# Minibinder design against a HicA family toxin

The target was a bacterial type II toxin-antitoxin system HicA family toxin.

Target sequence: MARRFSRKSKDLLKALRRLGYTLHRGRGDHTKVLFIAPCADGSDFKFSFPVDRGEIPEGTFRAMLNQAGGLNEEQLLGALEGTFTETDYRALIASRTRTELLRLTMGRRFRS

Starting minibinder: QTLAQLLAEFREMLRLARERVADFRRRLRRRRSGEERREDEQNFRMFKSFFQENAELLVSEIAAAAA

The two are predicted to dock like this:
Amino acid sequence: MARRFSRKSKDLLKALRRLGYTLHRGRGDHTKVLFIAPCADGSDFKFSFPVDRGEIPEGTFRAMLNQAGGLNEEQLLGALEGTFTETDYRALIASRTRTELLRLTMGRRFRS
Amino acid sequence: QTLAQLLAEFREMLRLARERVADFRRRLRRRRSGEERREDEQNFRMFKSFFQENAELLVSEIAAAAA
């Protein structure tokens, strides 16, 4: 049985910071997250999205996982627990081409 | 990376973006609850932010490769 990540914005932001994201205040009462890492092509790829305060609807949460490069809930739990680190996340991104990352982030989510 | 490879990646990014816009337009045509509408709008805002940032990066790399 797969464990579920809490869909609270505070928990998500904490996990993302541990993965190397920076947090920026957006307009209104939301936070914009940003991460930049090289992909397999050697070029930088940017991961960015807004996070509203409070509980995150399930469809929005799945979109955030996709826009973070195709993360799953186990990896986010690992970020909180220290078992999936920024180094691990950067390695994951570096194992993918720009085209693969575009499909994961802009396309439909692919099952892990 | 060659200019040709960068252009191919840019075309793929545009293709994916067109599909996301088409999907959003289809969702706008459906009868939806207020919660579903807010979720669709938030998800599209997330896509726009992502597209803008990566389009800027890729355009810059294409310009450099073409120089």

All structures and binding effects here were computed rather than measured, and may be mistaken.

## Helix contacts and nearby charges

The first mutant was L16P/R45K. On the binder's first helix, Leu16 packed against target Leu102, Arg103 and Met106; on the second, Arg45 formed a salt bridge with target Asp52. The predicted effect was negative, and no reliable binding pose emerged. Proline disrupts helical hydrogen bonding and was the likelier culprit, though neither change was tested alone.

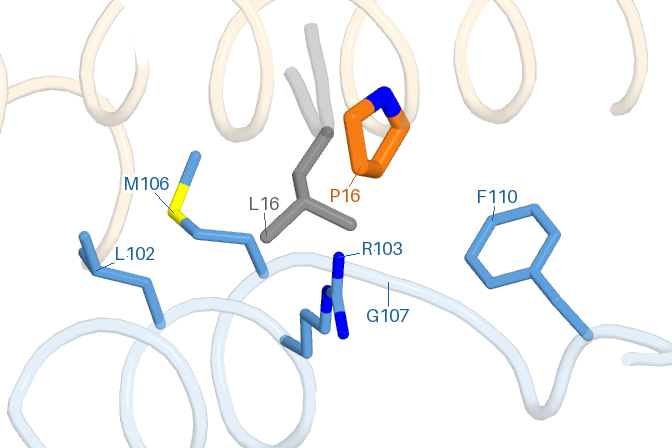
L16P beside target Leu102, Arg103 and Met106, with the old side chain gray, the new one orange and target residues blue. The close-ups each come from a single predicted structure, whose polar contacts are dashed; the description keeps to bonds found in a majority of the models.

Q1Y/E53M changed the binder's N-terminal Gln1, which lay against target Asp41, and second-helix Glu53, which formed salt bridges with target Lys32 and Lys46. The modelled interface deteriorated, leaving the binder's placement uncertain. Methionine may have suited the lysines poorly, but the tyrosine could equally have been responsible.

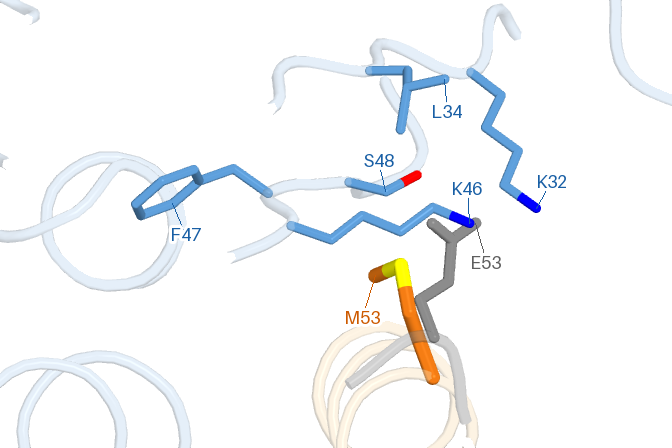
E53M near target Lys32, Lys46 and Ser48.

In E9K/E53A, the same lysine-facing glutamate was replaced along with first-helix Glu9, which paired with target Arg98 but sat near the like-charged target Asp41. The predicted effect was neutral. Binder Lys9 now paired with Asp41 and sat near Arg98, apparently trading one attraction and repulsion for another. Binder Ala53 still packed on target Lys46, so the salt bridges there seemed dispensable in this combination.

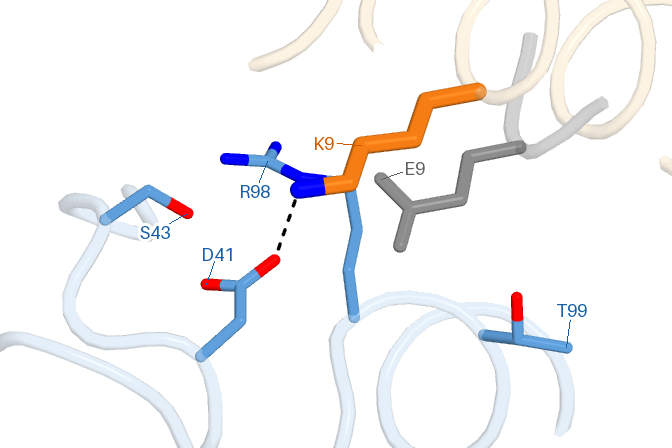
E9K with target Asp41 and Arg98.

## The hydrophobic middle

M46F/F51L altered two residues on the second helix. Binder Met46 nestled among target Phe49, Pro50, Ala63, Met64 and Gln67, with a backbone hydrogen bond to Gln67, while binder Phe51 rested on target Met106. The predicted effect was negative. No convincing complex formed, possibly because a rigid ring could not fit where the flexible methionine had.

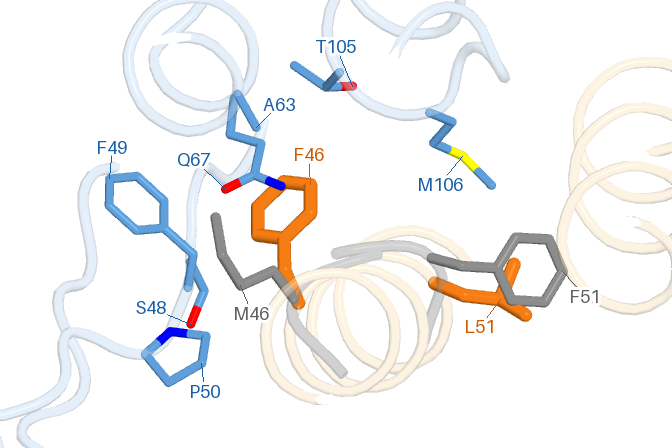
M46F/F51L with target Phe49, Pro50, Ala63, Gln67 and Met106.

F51L was then tried alone, removing the ring that touched target Met106. The modelled interface was about as good as the incumbent's. The leucine only grazed Met106, suggesting that this contact mattered little and that M46F had caused the preceding loss.

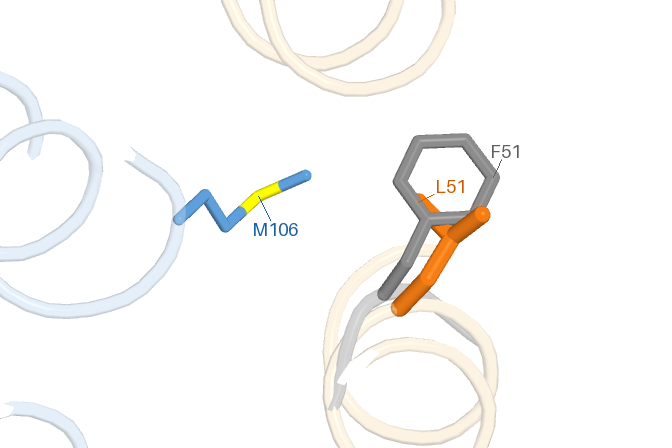
F51L next to target Met106.

M13A/Q42R combined changes on both helices: binder Met13 packed on target Leu102 and Met106, and binder Gln42 on target Thr60. The modelled interface deteriorated, and the binder could not be placed reliably. Lost hydrophobic bulk at 13 or an ill-fitting arginine at 42 could each have explained this.

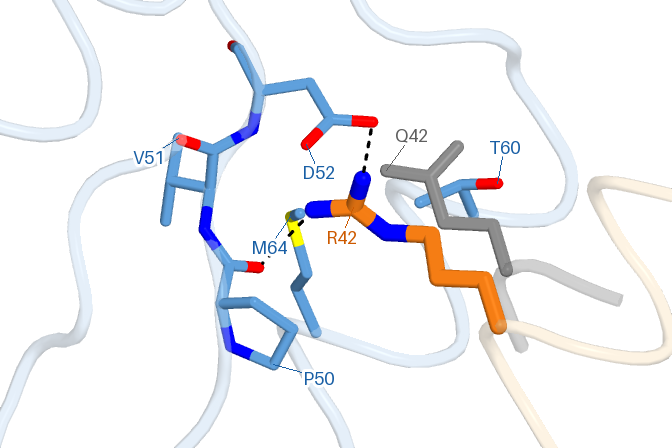
Q42R near target Pro50, Asp52, Thr60 and Met64.

M46L returned to the binder methionine lodged between target Phe49, Pro50, Ala63, Met64 and Gln67. Its predicted effect was negative, with no dependable pose. Leucine is similarly hydrophobic but branched, so, taken with the phenylalanine result, the pocket seemed to need a slender, flexible chain.

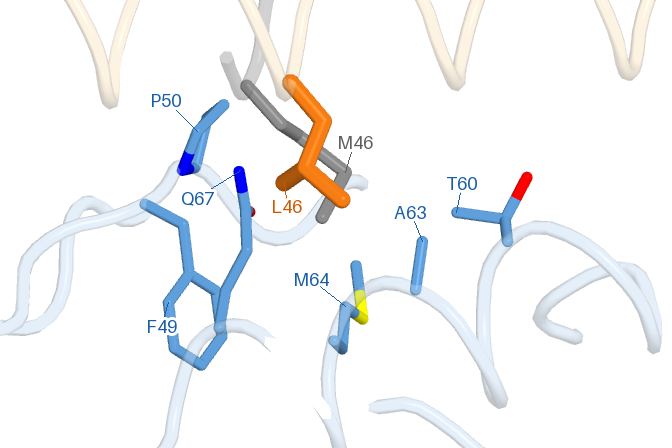
M46L among target Phe49, Pro50, Ala63, Met64 and Gln67.

## Around target Gly59, Leu102 and Arg98

E39H/E53M replaced two second-helix glutamates. Binder Glu39 lay against target Pro57 and Gly59 and hydrogen-bonded to the Gly59 backbone; binder Glu53 paired with target Lys32 and Lys46. The modelled interface deteriorated and the pose became uncertain. Methionine at 53 had again accompanied a loss where alanine had been tolerated, hinting at a problem beyond missing charge, although the histidine could also have contributed.

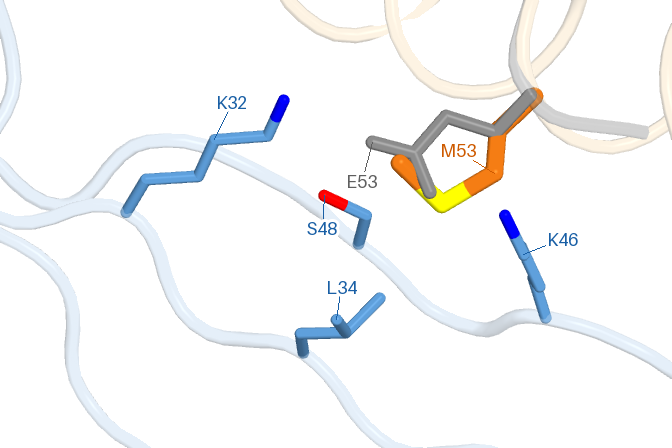
E53M laid onto the earlier design's pose, near target Lys32, Lys46 and Ser48.

L16A shortened the binder leucine that packed on target Leu102, Arg103 and Met106. The predicted effect was negative, and no credible pose remained. Since alanine favors helices, the loss probably reflected missing hydrophobic packing, which may also have hurt the proline mutant.

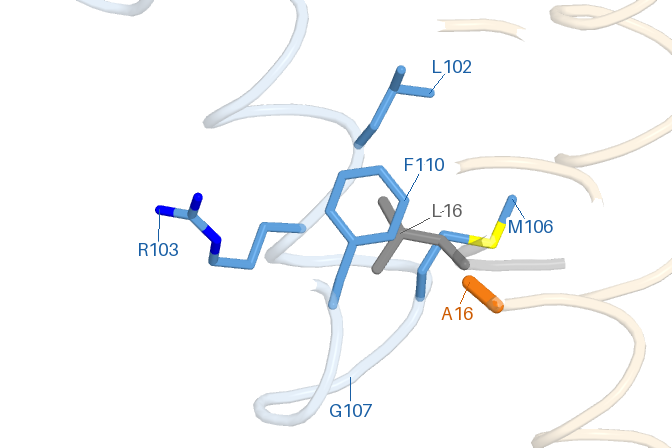
L16A facing target Leu102, Arg103 and Met106.

E39A/E61L removed the binder glutamate bonded to the backbone of target Gly59 and, far along the second helix, Glu61, which formed a salt bridge with target Arg98. The modelled interface deteriorated. Without a trustworthy pose, it was unclear which of the two nonpolar replacements had mattered.

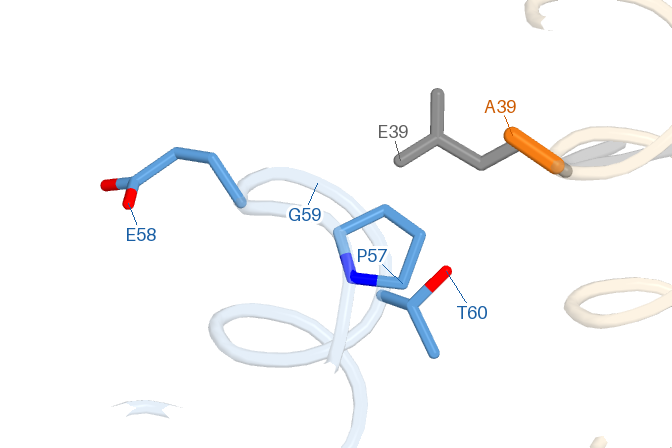
E39A near target Pro57, Gly59 and Thr60.

F51Y/E61S added a hydroxyl to the binder ring on target Met106 and shortened the binder's partner for target Arg98. The predicted effect was essentially nil. Neither new residue held a steady target contact, and binder Met13 lost touch with Met106. Both positions appeared peripheral, which cast some suspicion on E39A in the preceding mutant. The starting design remained the incumbent.

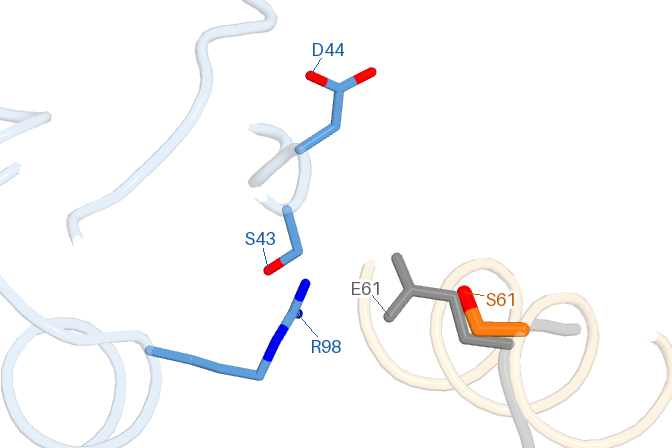
E61S near target Ser43, Asp44 and Arg98.

## The surface around target Thr60

Q42F put an aromatic ring in place of the second-helix glutamine that packed on target Thr60. The modelled interface improved greatly, and this mutant became the incumbent. Binder Phe42 kept the Thr60 contact and reached target Pro50, probably burying nonpolar surface that glutamine had covered poorly. Elsewhere, binder Asn43 gained packing on Thr60 and binder Glu53 a hydrogen bond to target Ser48. The salt bridge from binder Arg45 to target Asp52 was among the contacts lost, so it did not appear essential.

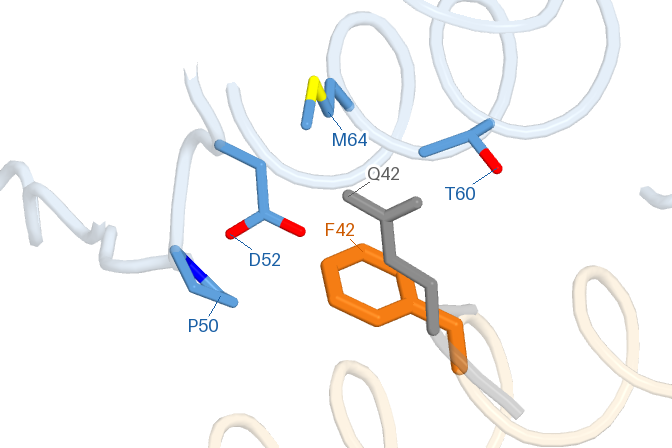
Q42F with target Pro50, Asp52, Thr60 and Met64.

E39Q/N43Q changed residues on either side of the new ring. In the incumbent, binder Glu39 hydrogen-bonded to the backbone of target Gly59 and Thr60, and binder Asn43 both bonded to and packed on Thr60. The predicted effect was positive, and both changes were carried forward. Binder Gln39 gave up the backbone bonds and rested on target Pro57, while binder Gln43 kept its hold on Thr60 and reached target Ala63. That extra reach was a plausible source of the gain, though this pair alone could not establish it.

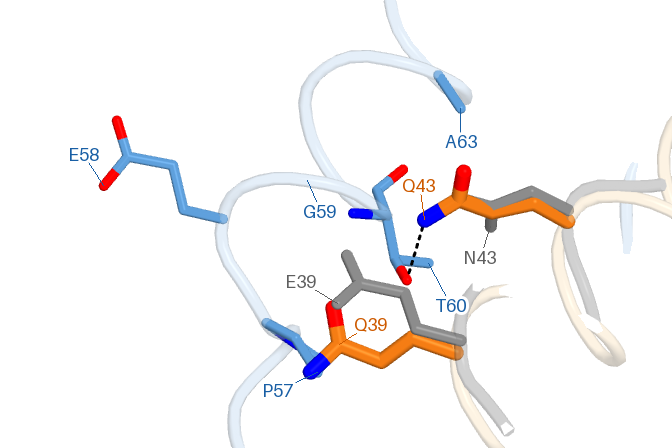
E39Q/N43Q with target Pro57, Gly59, Thr60 and Ala63.

## The target's basic side chains and the Lys46 strand

E12R/E53R reversed two binder charges. First-helix Glu12 formed a salt bridge with target Arg103, and Glu53 paired with target Lys32 while hydrogen-bonding to target Ser48. The modelled interface deteriorated sharply, and no reliable pose was found. Both arginines would have faced positive target residues, making repulsion a likely cause, though their shares were unknown.

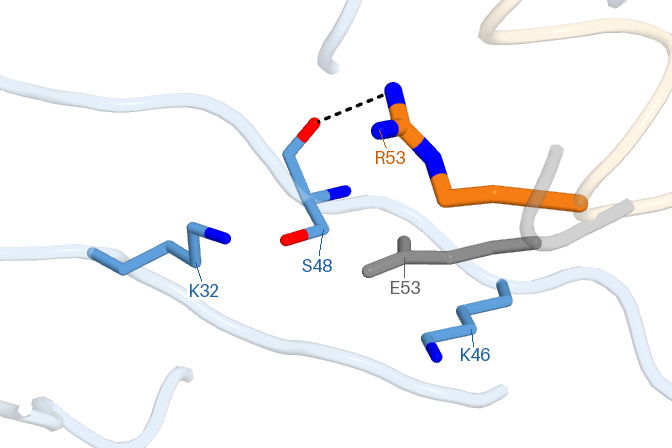
E53R near target Lys32, Lys46 and Ser48.

L58P/E61K altered the late part of the second helix, where binder Leu58 packed on target Arg98 and binder Glu61 paired with it. The predicted effect was strongly negative. Neither replacement kept a steady target contact, and binder Glu53 and Asn54 lost their contacts with target Ser48 and Phe45, respectively. Proline may have distorted the helix, and lysine may have been repelled by Arg98.

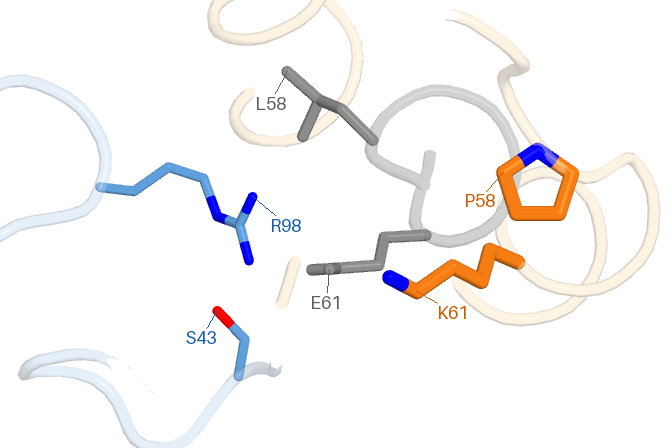
L58P/E61K near target Ser43 and Arg98.

N54G/E61K combined the same charge reversal beside target Arg98 with removal of the binder's Asn54 side chain, which packed on target Phe45 and Lys46 and hydrogen-bonded to the Lys46 backbone. The modelled interface deteriorated severely, leaving no well-defined pose. Because serine had been tolerated at 61, the lost salt bridge was an unlikely sole explanation. The added positive charge, the loss of Asn54's grip on the strand, or both seemed more plausible.

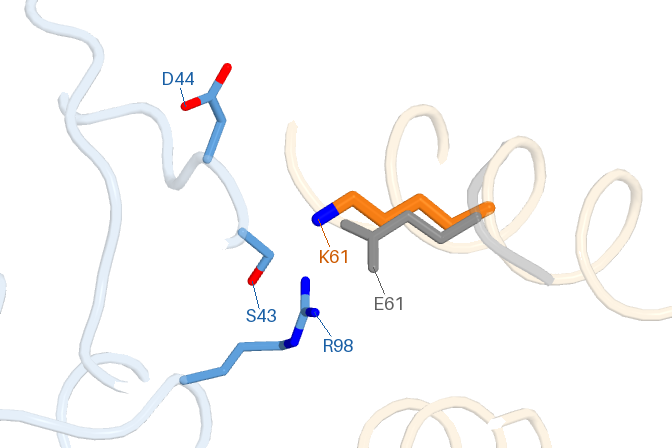
E61K laid onto the earlier design's pose, near target Ser43, Asp44 and Arg98.

Q1H/L57F replaced binder Gln1, now hydrogen-bonded to target Asp41, and second-helix Leu57, which packed on target Phe45 and Lys46. A large negative effect was predicted. Binder His1 touched Asp41 without the hydrogen bond, and binder Phe57 lay against target Ser43 and Arg98 instead of the leucine's partners. Binder Glu53, Asn54 and Glu61 also lost contacts, suggesting that the ring had unsettled this stretch, although the histidine could not be ruled out.

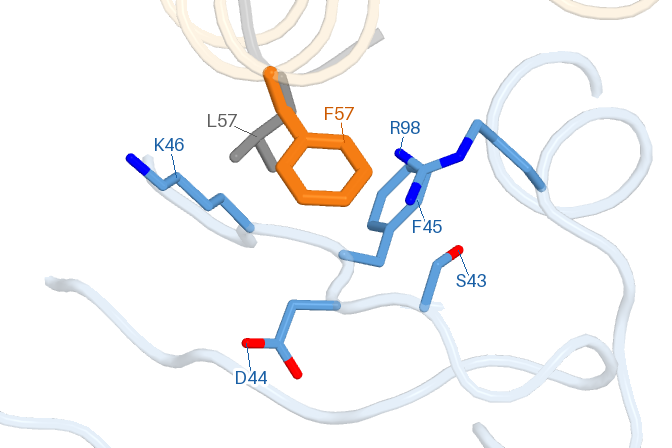
L57F with target Ser43, Phe45, Lys46 and Arg98.

F50G/E53D shrank two second-helix residues. Binder Phe50 packed on target Phe45, Gln67 and Thr105, and binder Glu53 engaged target Lys32 and Ser48. The modelled interface improved, making this mutant the incumbent. Binder Gly50 only brushed target Ser48 and Gln67; binder Asp53 lost the Lys32 salt bridge but kept the Ser48 hydrogen bond and packed on target Lys46. New contacts joined binder Gln1, Met13 and Phe24 to target Arg98, Met106 and Phe110, respectively. Less bulk may have let the binder settle differently, but the local contacts did not explain the gain, and neither change was isolated.

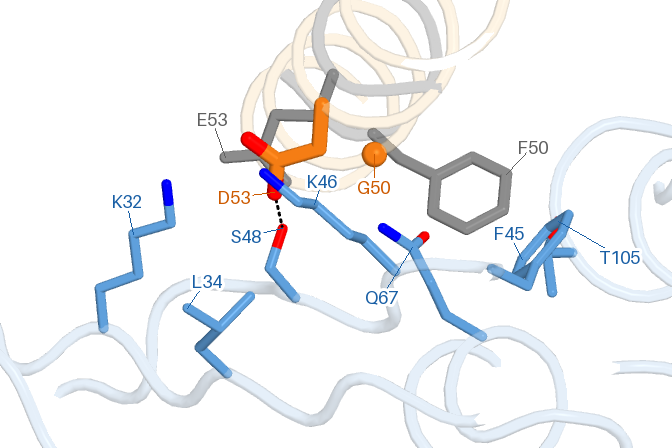
F50G/E53D with target Lys32, Phe45, Lys46, Ser48, Gln67 and Thr105.

## Beside target Pro57

Q39E restored the original glutamate where binder Gln39 rested on target Pro57. The predicted effect was negligible, and the incumbent was kept. The glutamate also packed on Pro57, though some first-helix contacts with target Met106 and Phe110 disappeared. Charge seemed unimportant at 39, pointing to N43Q as the more likely source of the earlier gain.

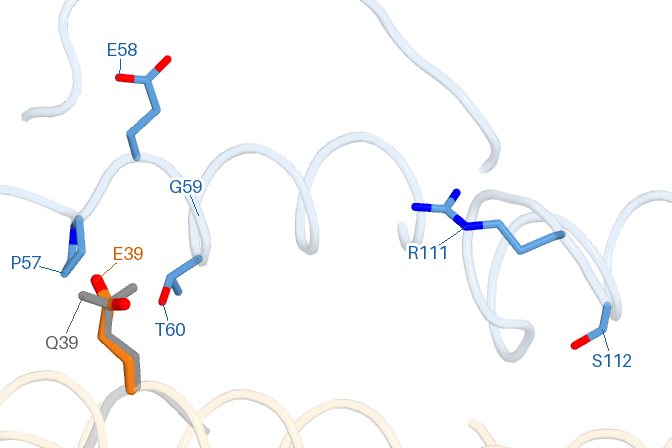
Q39E near target Pro57, Gly59 and Thr60.

## The final interface

The best design carried E39Q/Q42F/N43Q/F50G/E53D. Its modelled interface was greatly improved over the starting one and was predicted with confidence.

Final minibinder: QTLAQLLAEFREMLRLARERVADFRRRLRRRRSGEERRQDEFQFRMFKSGFQDNAELLVSEIAAAAA

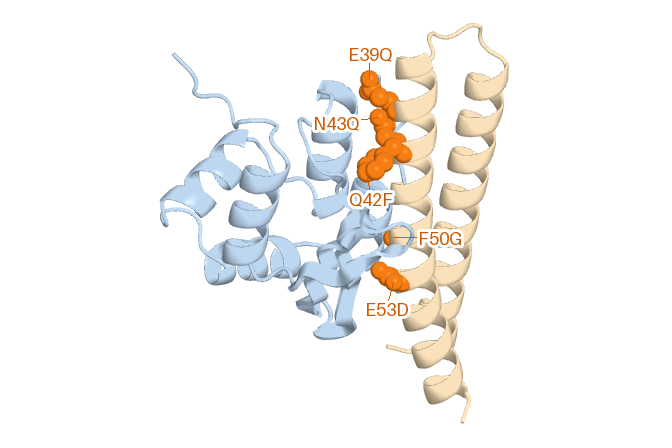
The final complex, with the target pale blue, the binder pale orange and side chains that differ from the start shown as orange spheres.

## What the predictions favored

The predictions favored well-fitted hydrophobic side chains at three binder positions: leucine at 16 against target Leu102, Arg103 and Met106; flexible methionine at 46 in the pocket lined by target Phe49, Ala63 and Met64; and phenylalanine at 42 over target Pro50 and Thr60. Each was supported by a single-change mutant. Glutamine at binder position 43, bonding to target Thr60 and reaching Ala63, probably helped too.

Along the target's Phe45–Ser48 strand, the favored binder combination was Gly50, Asp53, Asn54 and Leu57, although the evidence came only from paired changes. In the final model, binder Arg20, Asp23, Phe24, Arg27, Gln43 and Phe44 also gathered around target Phe110, a patch whose importance was not tested directly. Binder position 39 accepted glutamate or glutamine, and 51 accepted leucine or tyrosine.

Several salt bridges appeared expendable, but the predictions argued against new positive charges at binder positions 12, 53 and 61, which faced basic target residues. They also disfavored shrinking binder Leu16 or giving position 46 a branched or aromatic side chain and, less conclusively, helical prolines, methionine at 53 and phenylalanine at 57.